Mutating an antibody Fv against a bacterial ribosome-associated protein

The target is a bacterial ribosome-associated protein, or possibly one domain of it: MEAFIIEGEYIQLNQLLKALFWVGTGGEAMLRISQGEVQVNGVVTTVKRKKLYPGDTVSFNGQTILVQ

The starting Fv, with each chain numbered sequentially, is: VH: EVQLVESGGGLVQPGGSLRLSCAASGFTFYNTEINWVRQAPGKGLEWVGEIFQSRLVLTTHYAESVKGRFTISRDDSKNSLYLQMNSLKTEDTAVYYCAREPVRRSSSSNSSANKAPWGQGTTVTVSS VL: DIVMTQTPLSLSVTPGQPASISCKSSQSLLQSGGRYDLNWVLQKPGQSPQRLIYEASKRSSGVPDRFSGSGSGTDFTLKISRVEAEDVGVYYCMQAYDEDTFGQGTKLEIK

Modelled complex:
Amino acid sequence: MEAFIIEGEYIQLNQLLKALFWVGTGGEAMLRISQGEVQVNGVVTTVKRKKLYPGDTVSFNGQTILVQ
Amino acid sequence: EVQLVESGGGLVQPGGSLRLSCAASGFTFYNTEINWVRQAPGKGLEWVGEIFQSRLVLTTHYAESVKGRFTISRDDSKNSLYLQMNSLKTEDTAVYYCAREPVRRSSSSNSSANKAPWGQGTTVTVSS
Amino acid sequence: DIVMTQTPLSLSVTPGQPASISCKSSQSLLQSGGRYDLNWVLQKPGQSPQRLIYEASKRSSGVPDRFSGSGSGTDFTLKISRVEAEDVGVYYCMQAYDEDTFGQGTKLEIK
């Protein structure tokens, strides 16, 4: 499983999707999350600014990343 | 000392524009979430928008009531944020605050991150 | 949006007596590691807001220990063990779990 190393204590879900280039814009990130297309730790979330800490996993479009 | 100071408020007619500033001292905006929050006369607090920037990503987000009209930007050389307000409406009349999101730091009680300041506010009046 | 509901909306308290303010969110504010993204903010008359409590129970620097926060899930409480005259103002709960939203505010007055 690929990992994404964060710079601070956490990264917001919308920020992560954009930083991974899984979406093209922040607006697209917000839309995709609100539509239930994203899972955190295997559970669908619609919380656009969900804080992700080291150890959390995120899945979108069949791809999964580990936050570190 | 960690501080935020807003400026740039004033009287403007509906449809007009203003640019508010938020200057930081004692910390930098790098890797920090900063919010704009407003308070209409006699009302409670209302979130306006957020900016975050790291080396890899810049994000801005806005309340639906201001989306398309307001833009948050930053100037790291002046350690400042800006709120550009266009197409102003009478319901935008408020005191505007910038506020830093608290950061979790279990190892330091004296960290600037524990202060999470709000500015003193700047007043915007939109009327004919 | 996460709706924050405060009760009561106003309090009139005799100096030296305790006060308690309730805040209920429309959904859980629980983050990873048992953290709650719930803040209490005080706005004294004529002043800008100031944060009293973050992460539901942690006092900001300089906040007297007569202020305490508690709660979990969707139910949170701010308590003042002995109200003083300087405590007058409007108290807001605020969630930072998603886009910031605020409760309606609770106005505290001295009787």
């Amino acid at each position: 499983m690929e990992a994404f190393i964060i710079e601070g204590e956490y990264i917001q879900l919308n920020q992560l999707l954009k930083a991974l280039f899984w979406v093209g814009t922040g607006g697209e990130a917000m839309l995709r999350i609100s539509q239930g297309e994203v899972q955190v730790n295997g559970v669908v979330t619609t919380v656009k600014r969900k804080k992700l800490y080291p150890g959390d996993t995120v899945s979108f479009n069949g791809q999964t990343i580990l936050v570190q | 000392e960690v501080q935020l100071v807003e400026s740039g408020g004033g009287l403007v007619q509906p449809g007009g524009s203003l640019r508010l500033s938020c200057a930081a001292s004692g910390f930098t905006f790098y890797n920090t979430e900063i919010n704009w929050v407003r308070q209409a006369p006699g009302k409670g607090l209302e979130w306006v928008g957020e900016i975050f920037q790291s080396r890899l990503v810049l994000t801005t987000h806005y309340a639906e009531s201001v989306k398309g009209r307001f833009t948050i930007s930053r100037d790291d050389s002046k350690n400042s944020l800006y709120l550009q307000m266009n197409s102003l409406k009478t319901e935008d009349t408020a005191v505007y605050y910038c506020a830093r999101e608290p950061v979790r730091r279990s190892s330091s009680s004296n960290s600037s991150a524990n202060k999470a300041p709000w500015g003193q506010g700047t007043t915007v009046t939109v009327s004919s | 949006d996460i709706v924050m509901t405060q009760t009561p909306l106003s309090l009139s308290v005799t100096p030296g007596q305790p006060a308690s303010i309730s805040c209920k969110s429309s959904q859980s504010l629980l983050q990873s590691g048992g953290r709650y993204d719930l803040n209490w903010v005080l706005q004294k008359p004529g002043q800008s807001p100031q944060r009293l409590i973050y992460e539901a129970s942690k006092r900001s620097s300089g906040v007297p220990d007569r202020f305490s926060g508690s709660g979990s899930g969707t139910d949170f409480t701010l308590k003042i063990s002995r109200v003083e005259a300087e405590d007058v103002g409007v108290y807001y709960c605020m969630q930072a779990y998603d886009e910031d939203t605020f409760g309606q505010g609770t106005k505290l007055e001295i009787k």

All structures and outcomes here are computed predictions, and none has been tested by experiment.

Mutant 1. The mutation L:A96→S, in CDR-L3, is predicted to be harmless, with no clear benefit. (H: and L: mark the antibody's heavy and light chains, and target residues have no prefix.) Alanine and serine both hydrogen-bond to the target's K51 through their backbone, which probably explains why the swap matters so little. Elsewhere, H:R105 comes to rest against E9. The starting design remains the parent sequence, the best so far, from which each mutant is made and against which it is judged.

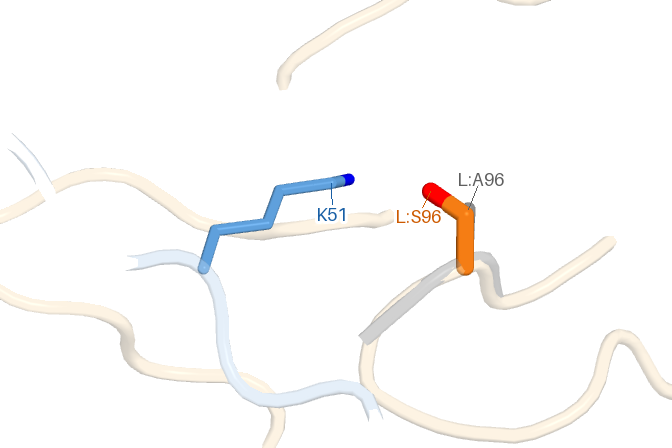
L:A96→S beside the target's K51, with the old side chain in gray, the new one in orange and the target residue in blue. Here and below, any dashes link polar atoms that lie close in one sampled model; the text follows the consensus of the predictions, so the two can differ.

Mutant 2. H:R55→S, in CDR-H2, performs about as well as the parent sequence in silico. The arginine only grazes E7, in a target loop, whereas the short serine forms a hydrogen bond with it. An added hydrogen bond need not be a net gain, since both partners must give up bonds to water to make it. The mutation is not kept.

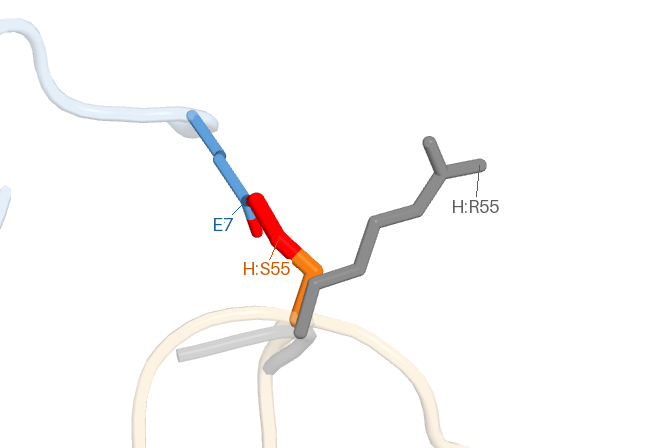
H:R55→S and the target's E7.

Mutant 3. H:V57→W in CDR-H2, together with L:Y97→L in CDR-L3, is expected to reduce affinity sharply. In the parent sequence, H:V57 lies against K18 on a target helix, and L:Y97 covers V47 in a loop. The mutant cannot be placed reliably on the target, so its contacts are unknown. Tryptophan may be too large for the space beside the helix, or leucine may be a poor substitute for the tyrosine ring. Both mutations are dropped.

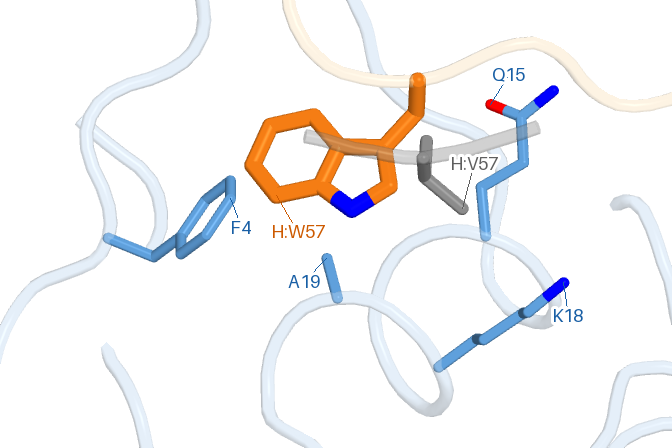
H:V57→W among target residues F4, Q15, K18 and A19.

Mutant 4. With H:S54→Y in CDR-H2 and L:S32→F in CDR-L1, the design underperforms badly in silico. H:S54 originally makes only glancing contact with E7, while L:S32 sits against Y53 and hydrogen-bonds to D56. No dependable pose emerges for the mutant. Phenylalanine has no hydroxyl to offer D56, and either new ring could crowd a site that accommodates serine. The parent sequence stands.

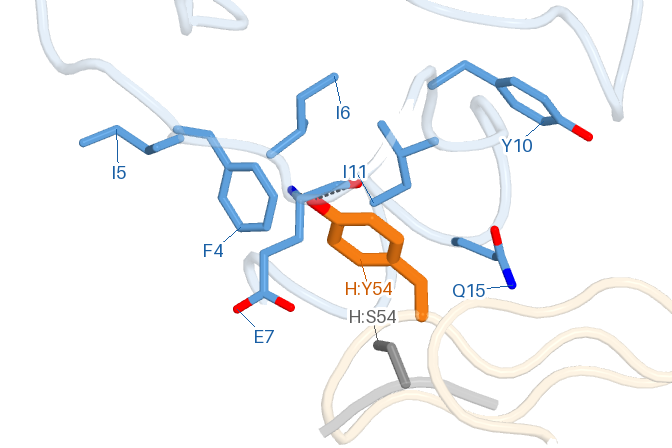
H:S54→Y with target residues F4 to E7, Y10, I11 and Q15.

Mutant 5. The CDR-L1 mutations L:S32→Y and L:D37→W are predicted to be very harmful. They replace the serine that bonds to D56 and the aspartate that forms a salt bridge with K51, and the resulting binding mode is uncertain. Both aromatic replacements of L:S32 have now fared poorly, which suggests limited room, but the loss of the negative charge facing K51 could equally explain this result. Neither mutation goes forward.

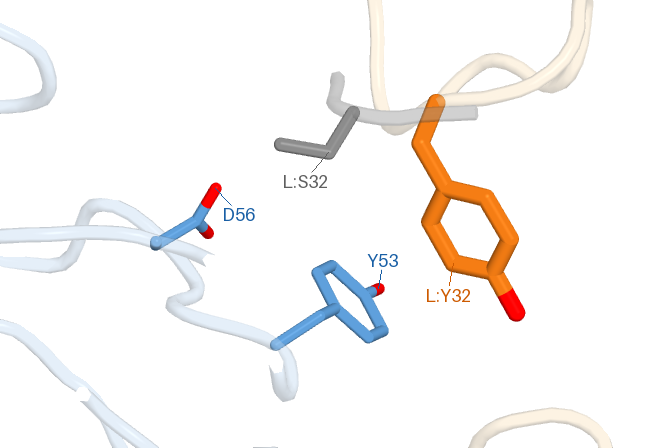
L:S32→Y near the target's Y53 and D56, with the mutant superimposed on the parent sequence's pose.

Mutant 6. Combining H:F52→N in CDR-H2 with H:E101→Q in CDR-H3 is expected to reduce affinity. The phenylalanine ring leans on Q15 of the target helix, while H:E101 only brushes Y10 and K51. The mutant's pose is too uncertain to interpret. Losing the ring's broad packing surface is a plausible cause, although neutralizing a glutamate near a lysine may also contribute. The parent sequence is unchanged.

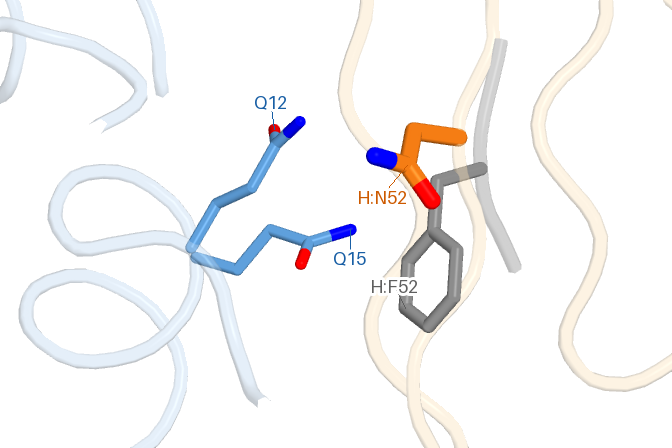
H:F52→N beside the target's Q12 and Q15.

Mutant 7. A design carrying H:E50→V and H:V57→I, both in CDR-H2, underperforms in silico. In the parent sequence, H:E50 hydrogen-bonds to Q12 and pairs with the positive charge of R49, and a valine side chain can do neither. Isoleucine adds just one carbon to the residue against K18, so it looks the milder change. With no trustworthy pose and no single mutant to compare, that remains an inference. Both are set aside.

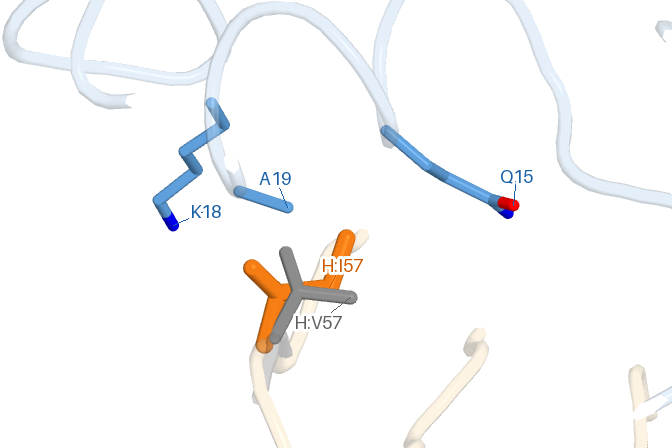
H:V57→I with target residues Q15, K18 and A19.

Mutant 8. H:Y30→D in CDR-H1 and L:R35→K in CDR-L1 are expected to leave affinity about where it is. The hydrogen bond from H:Y30 to E7 disappears, and the aspartate finds no lasting partner. On the light chain, the arginine's packing against Y53 gives way to a salt bridge from lysine to E9. Meanwhile H:E33 leaves Y10 for a salt bridge with R49, H:R55 settles against E7, and H:E50 loses its bond to Q12. The gains and losses appear to cancel, and the parent sequence is retained.

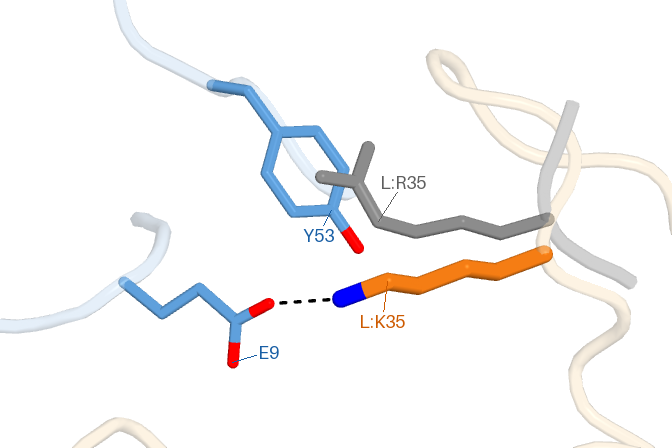
L:R35→K with the target's E9 and Y53.

Mutant 9. The pair H:L58→D in CDR-H2 and L:Y97→V in CDR-L3 is predicted to be harmful. H:L58 bonds to K18 through its backbone, which aspartate could in principle do too, and an acid near a lysine might even look attractive. Yet the mutant has no well-defined placement on the target. The small valine may cover V47 less well than tyrosine does, or the new charge may be costly to shield from water. Neither mutation is adopted.

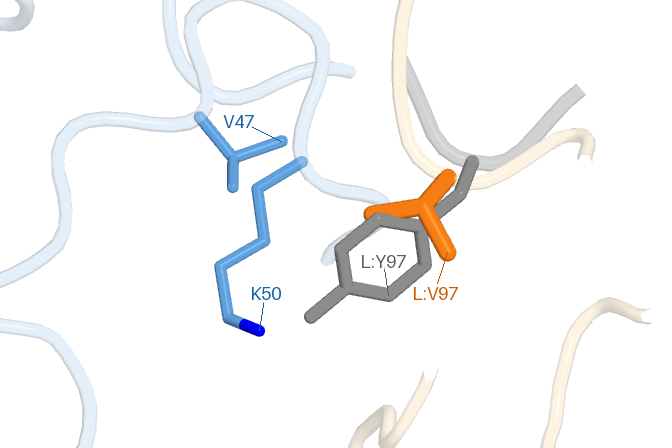
L:Y97→V near target residues V47 and K50.

Mutant 10. H:R104→H in CDR-H3, paired with L:D37→Y in CDR-L1, is expected to reduce affinity greatly. The original residues supply a backbone hydrogen bond to E9 and the salt bridge to K51, respectively, and their replacements cannot be located with confidence. As in mutant 5, a large setback accompanies an aromatic ring in place of L:D37. This is consistent with K51 favoring a compact acidic partner, though neither mutant tests that alone. The parent sequence stays.

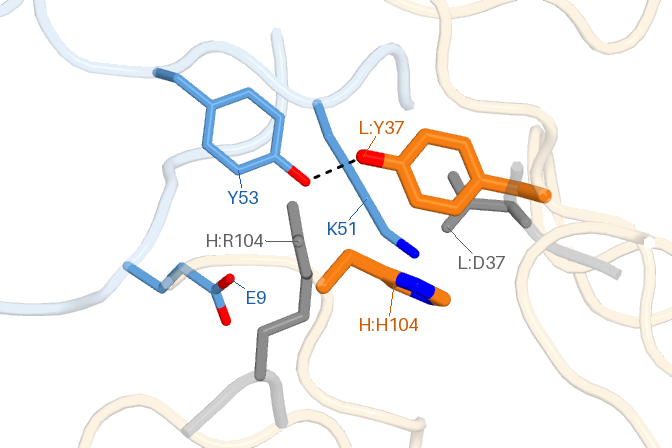
H:R104→H and L:D37→Y with target residues E9, K51 and Y53.

Mutant 11. Introducing H:S54→R in CDR-H2 and L:E99→K in CDR-L3 gives a design that underperforms in silico. L:E99 forms a salt bridge with K48, so reversing its charge would be likely to turn attraction into repulsion. An arginine in place of H:S54 might reach the nearby E7, but there is no reliable pose to show it, and it could instead be too bulky, as tyrosine may be in mutant 4. Both mutations are discarded.

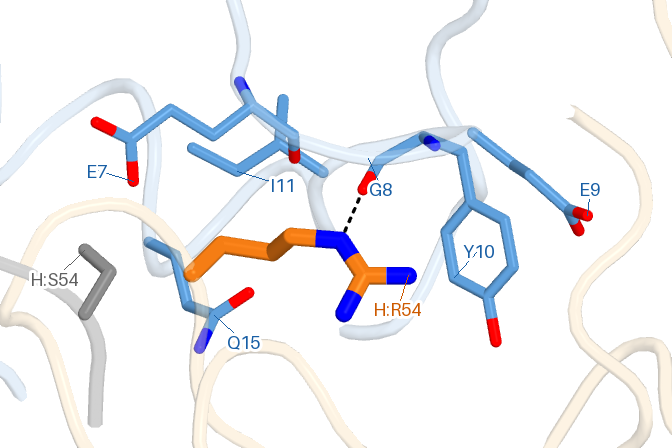
H:S54→R alongside target residues E7 to I11 and Q15.

Mutant 12. Together, H:E33→L in CDR-H1 and L:Y97→E in CDR-L3 are predicted to be harmful. H:E33 rests on Y10 and hydrogen-bonds to Y10 and Q12, while L:Y97 covers the nonpolar V47. The new contacts are unresolved, but each swap looks mismatched: leucine puts hydrocarbon among polar partners, and glutamate puts a charge beside a valine. Leucine, valine and glutamate at L:97 have all appeared in poorer designs, always with another mutation. The parent sequence is kept.

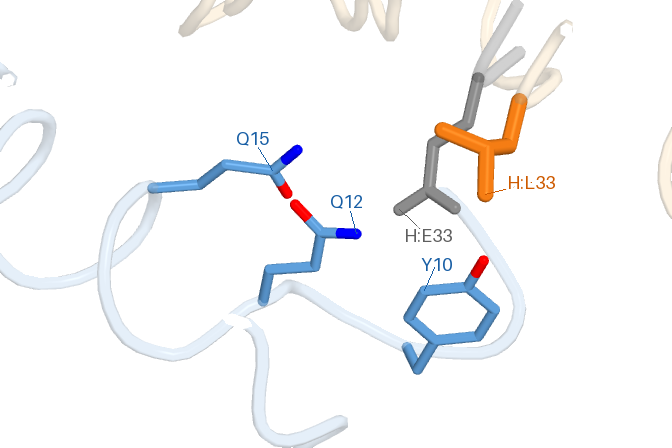
H:E33→L with the target's Y10, Q12 and Q15.

Mutant 13. With H:F52→Y in CDR-H2 and L:A96→R in CDR-L3, the design outperforms the parent sequence in silico. Tyrosine preserves the ring contact with Q15. The arginine loses alanine's backbone bond to K51 and brings a positive charge close to R49 and K51, which would ordinarily be unfavorable. Elsewhere, H:E33 exchanges its contacts with Y10 and Q12 for a salt bridge to R49, and H:R104 moves against G8. These contacts do not readily explain the gain, and neither mutation can take the credit alone. Both enter the new parent sequence.

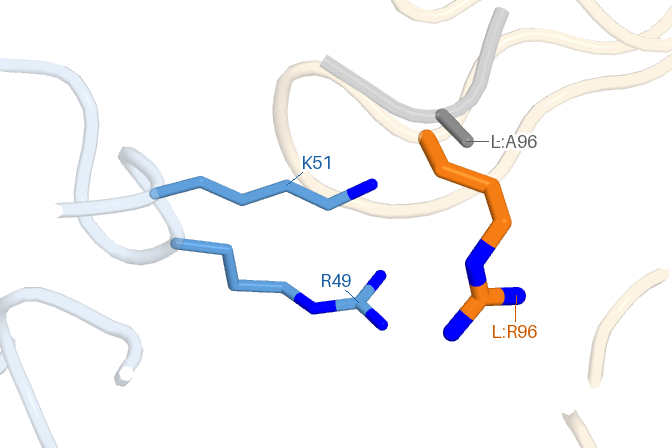
L:A96→R near the target's R49 and K51.

Mutant 14. H:S106→R, in CDR-H3, is expected to enhance affinity. The serine has no persistent contact with the target, whereas arginine lies against G8 and hydrogen-bonds to the backbone of I6 and Q68. Its length and its hydrogen-donating tip probably suit this spot, where a glycine leaves the main chain accessible. H:E33 also regains its bond to Q12, and L:S32 meets Y53. In exchange, the design loses a salt bridge from H:R55 to E7, the packing of H:R104 on G8, and a bond from L:Q31 to the K51 backbone. Because the mutation is made alone, the net benefit belongs to it, and it joins the parent sequence.

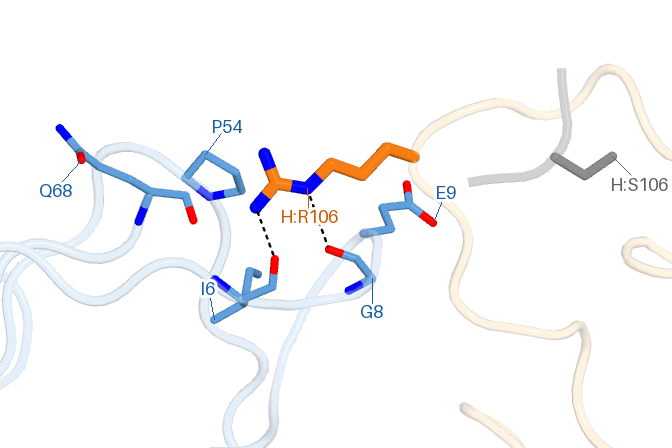
H:S106→R with target residues I6, G8, E9, P54 and Q68, the earlier binder being superimposed on the mutant's pose.

Mutant 15. The CDR-L1 mutations L:Q31→T and L:G33→A are predicted to be helpful. The glutamine lies against K51, while the shorter threonine only skims Y53. The glycine has no stable contact, but the alanine presses against Y53, and L:S32 and L:R35 cease to do so. A methyl group may fit this aromatic surface well, and replacing glycine may also stiffen the loop, though the two mutations' effects cannot be separated. Both are carried into the parent sequence.

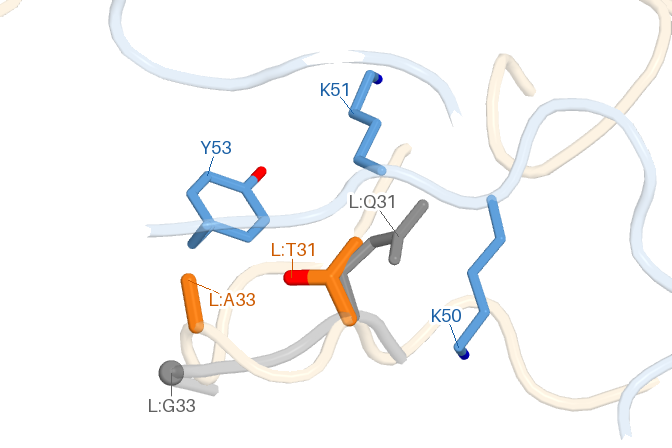
L:Q31→T and L:G33→A with target residues K50, K51 and Y53.

Mutant 16. Combining H:Y52→N in CDR-H2 with H:V103→I in CDR-H3 is expected to reduce affinity. Asparagine still touches Q15, as tyrosine does, and adds hydrogen bonds to Q12 and Q15. Isoleucine reaches G8 and Y10, where valine has no steady partner. H:Y30 gains packing on E7, H:S54 meets I11, and H:R55 bonds to the I5 backbone. However, H:R104 loses its hold on Y10 and Q15, and H:R106 loses a bond to the G8 backbone. These losses may outweigh the additions. Asparagine at H:52 also accompanies the decline in mutant 6, suggesting that a ring serves better there. The parent sequence is retained.

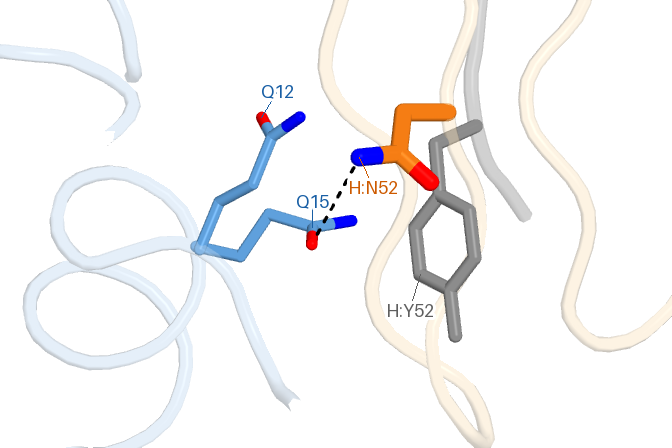
H:Y52→N beside the target's Q12 and Q15.

The best design overall is mutant 15, which carries H:F52→Y, H:S106→R, L:Q31→T, L:G33→A and L:A96→R. It far outperforms the starting design in silico, and its interface is predicted with moderate confidence.

Its sequence is: VH: EVQLVESGGGLVQPGGSLRLSCAASGFTFYNTEINWVRQAPGKGLEWVGEIYQSRLVLTTHYAESVKGRFTISRDDSKNSLYLQMNSLKTEDTAVYYCAREPVRRRSSSNSSANKAPWGQGTTVTVSS VL: DIVMTQTPLSLSVTPGQPASISCKSSQSLLTSAGRYDLNWVLQKPGQSPQRLIYEASKRSSGVPDRFSGSGSGTDFTLKISRVEAEDVGVYYCMQRYDEDTFGQGTKLEIK

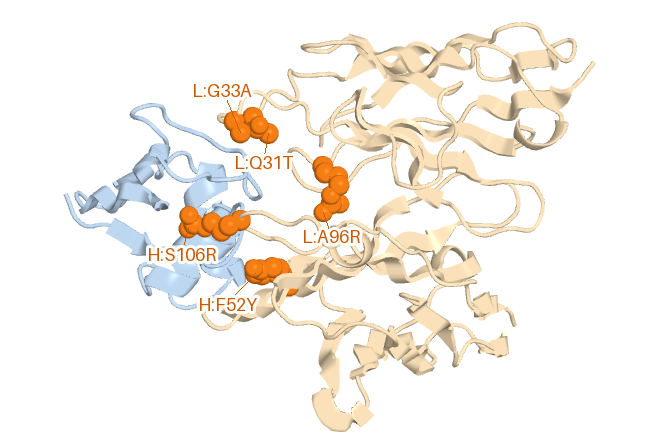
The whole final complex, with the target in pale blue, the binder in pale orange and the side chains that differ from the start as orange spheres.

The predictions favor a binder that meets the target's basic loop with acidic side chains. In the final model, H:E33, H:E50 and L:D100 form salt bridges with R49, L:E99 pairs with K48, and L:D37 pairs with K51, while L:D98 bonds to the backbone of K48 and R49. L:R96 is an unexplained exception and gives little reason to add more positive charge there. Beside these acids, the ring of L:Y97 over V47 appears worth keeping.

Along the target's helical surface, the favored arrangement has an aromatic residue at H:52 against Q15 and a compact hydrophobic one at H:57 against K18 and A19. The H:L58 backbone bonds to K18, H:T59 bonds to Q15, and the framework residue H:H61 engages N14 and M30. Around the loop from I6 to Y10, the predictions favor a long hydrogen-bond donor at H:106, where arginine is the only improvement shown by a single mutation. H:Y30, H:R55 and H:L56 add contacts with E7, H:R104 with Y10, and L:R35 with E9. Near Y53 and D56, small residues fare best, with serine at L:32 and alanine at L:33.

The predictions argue against large aromatics at L:32 and L:37, bulky residues at H:54 and H:57, loss of the rings at H:52 and L:97, and removal or reversal of the charges facing K48, R49 and K51. Each of these cautions comes from paired mutations, so it is firmer for the combinations tried than for any one position.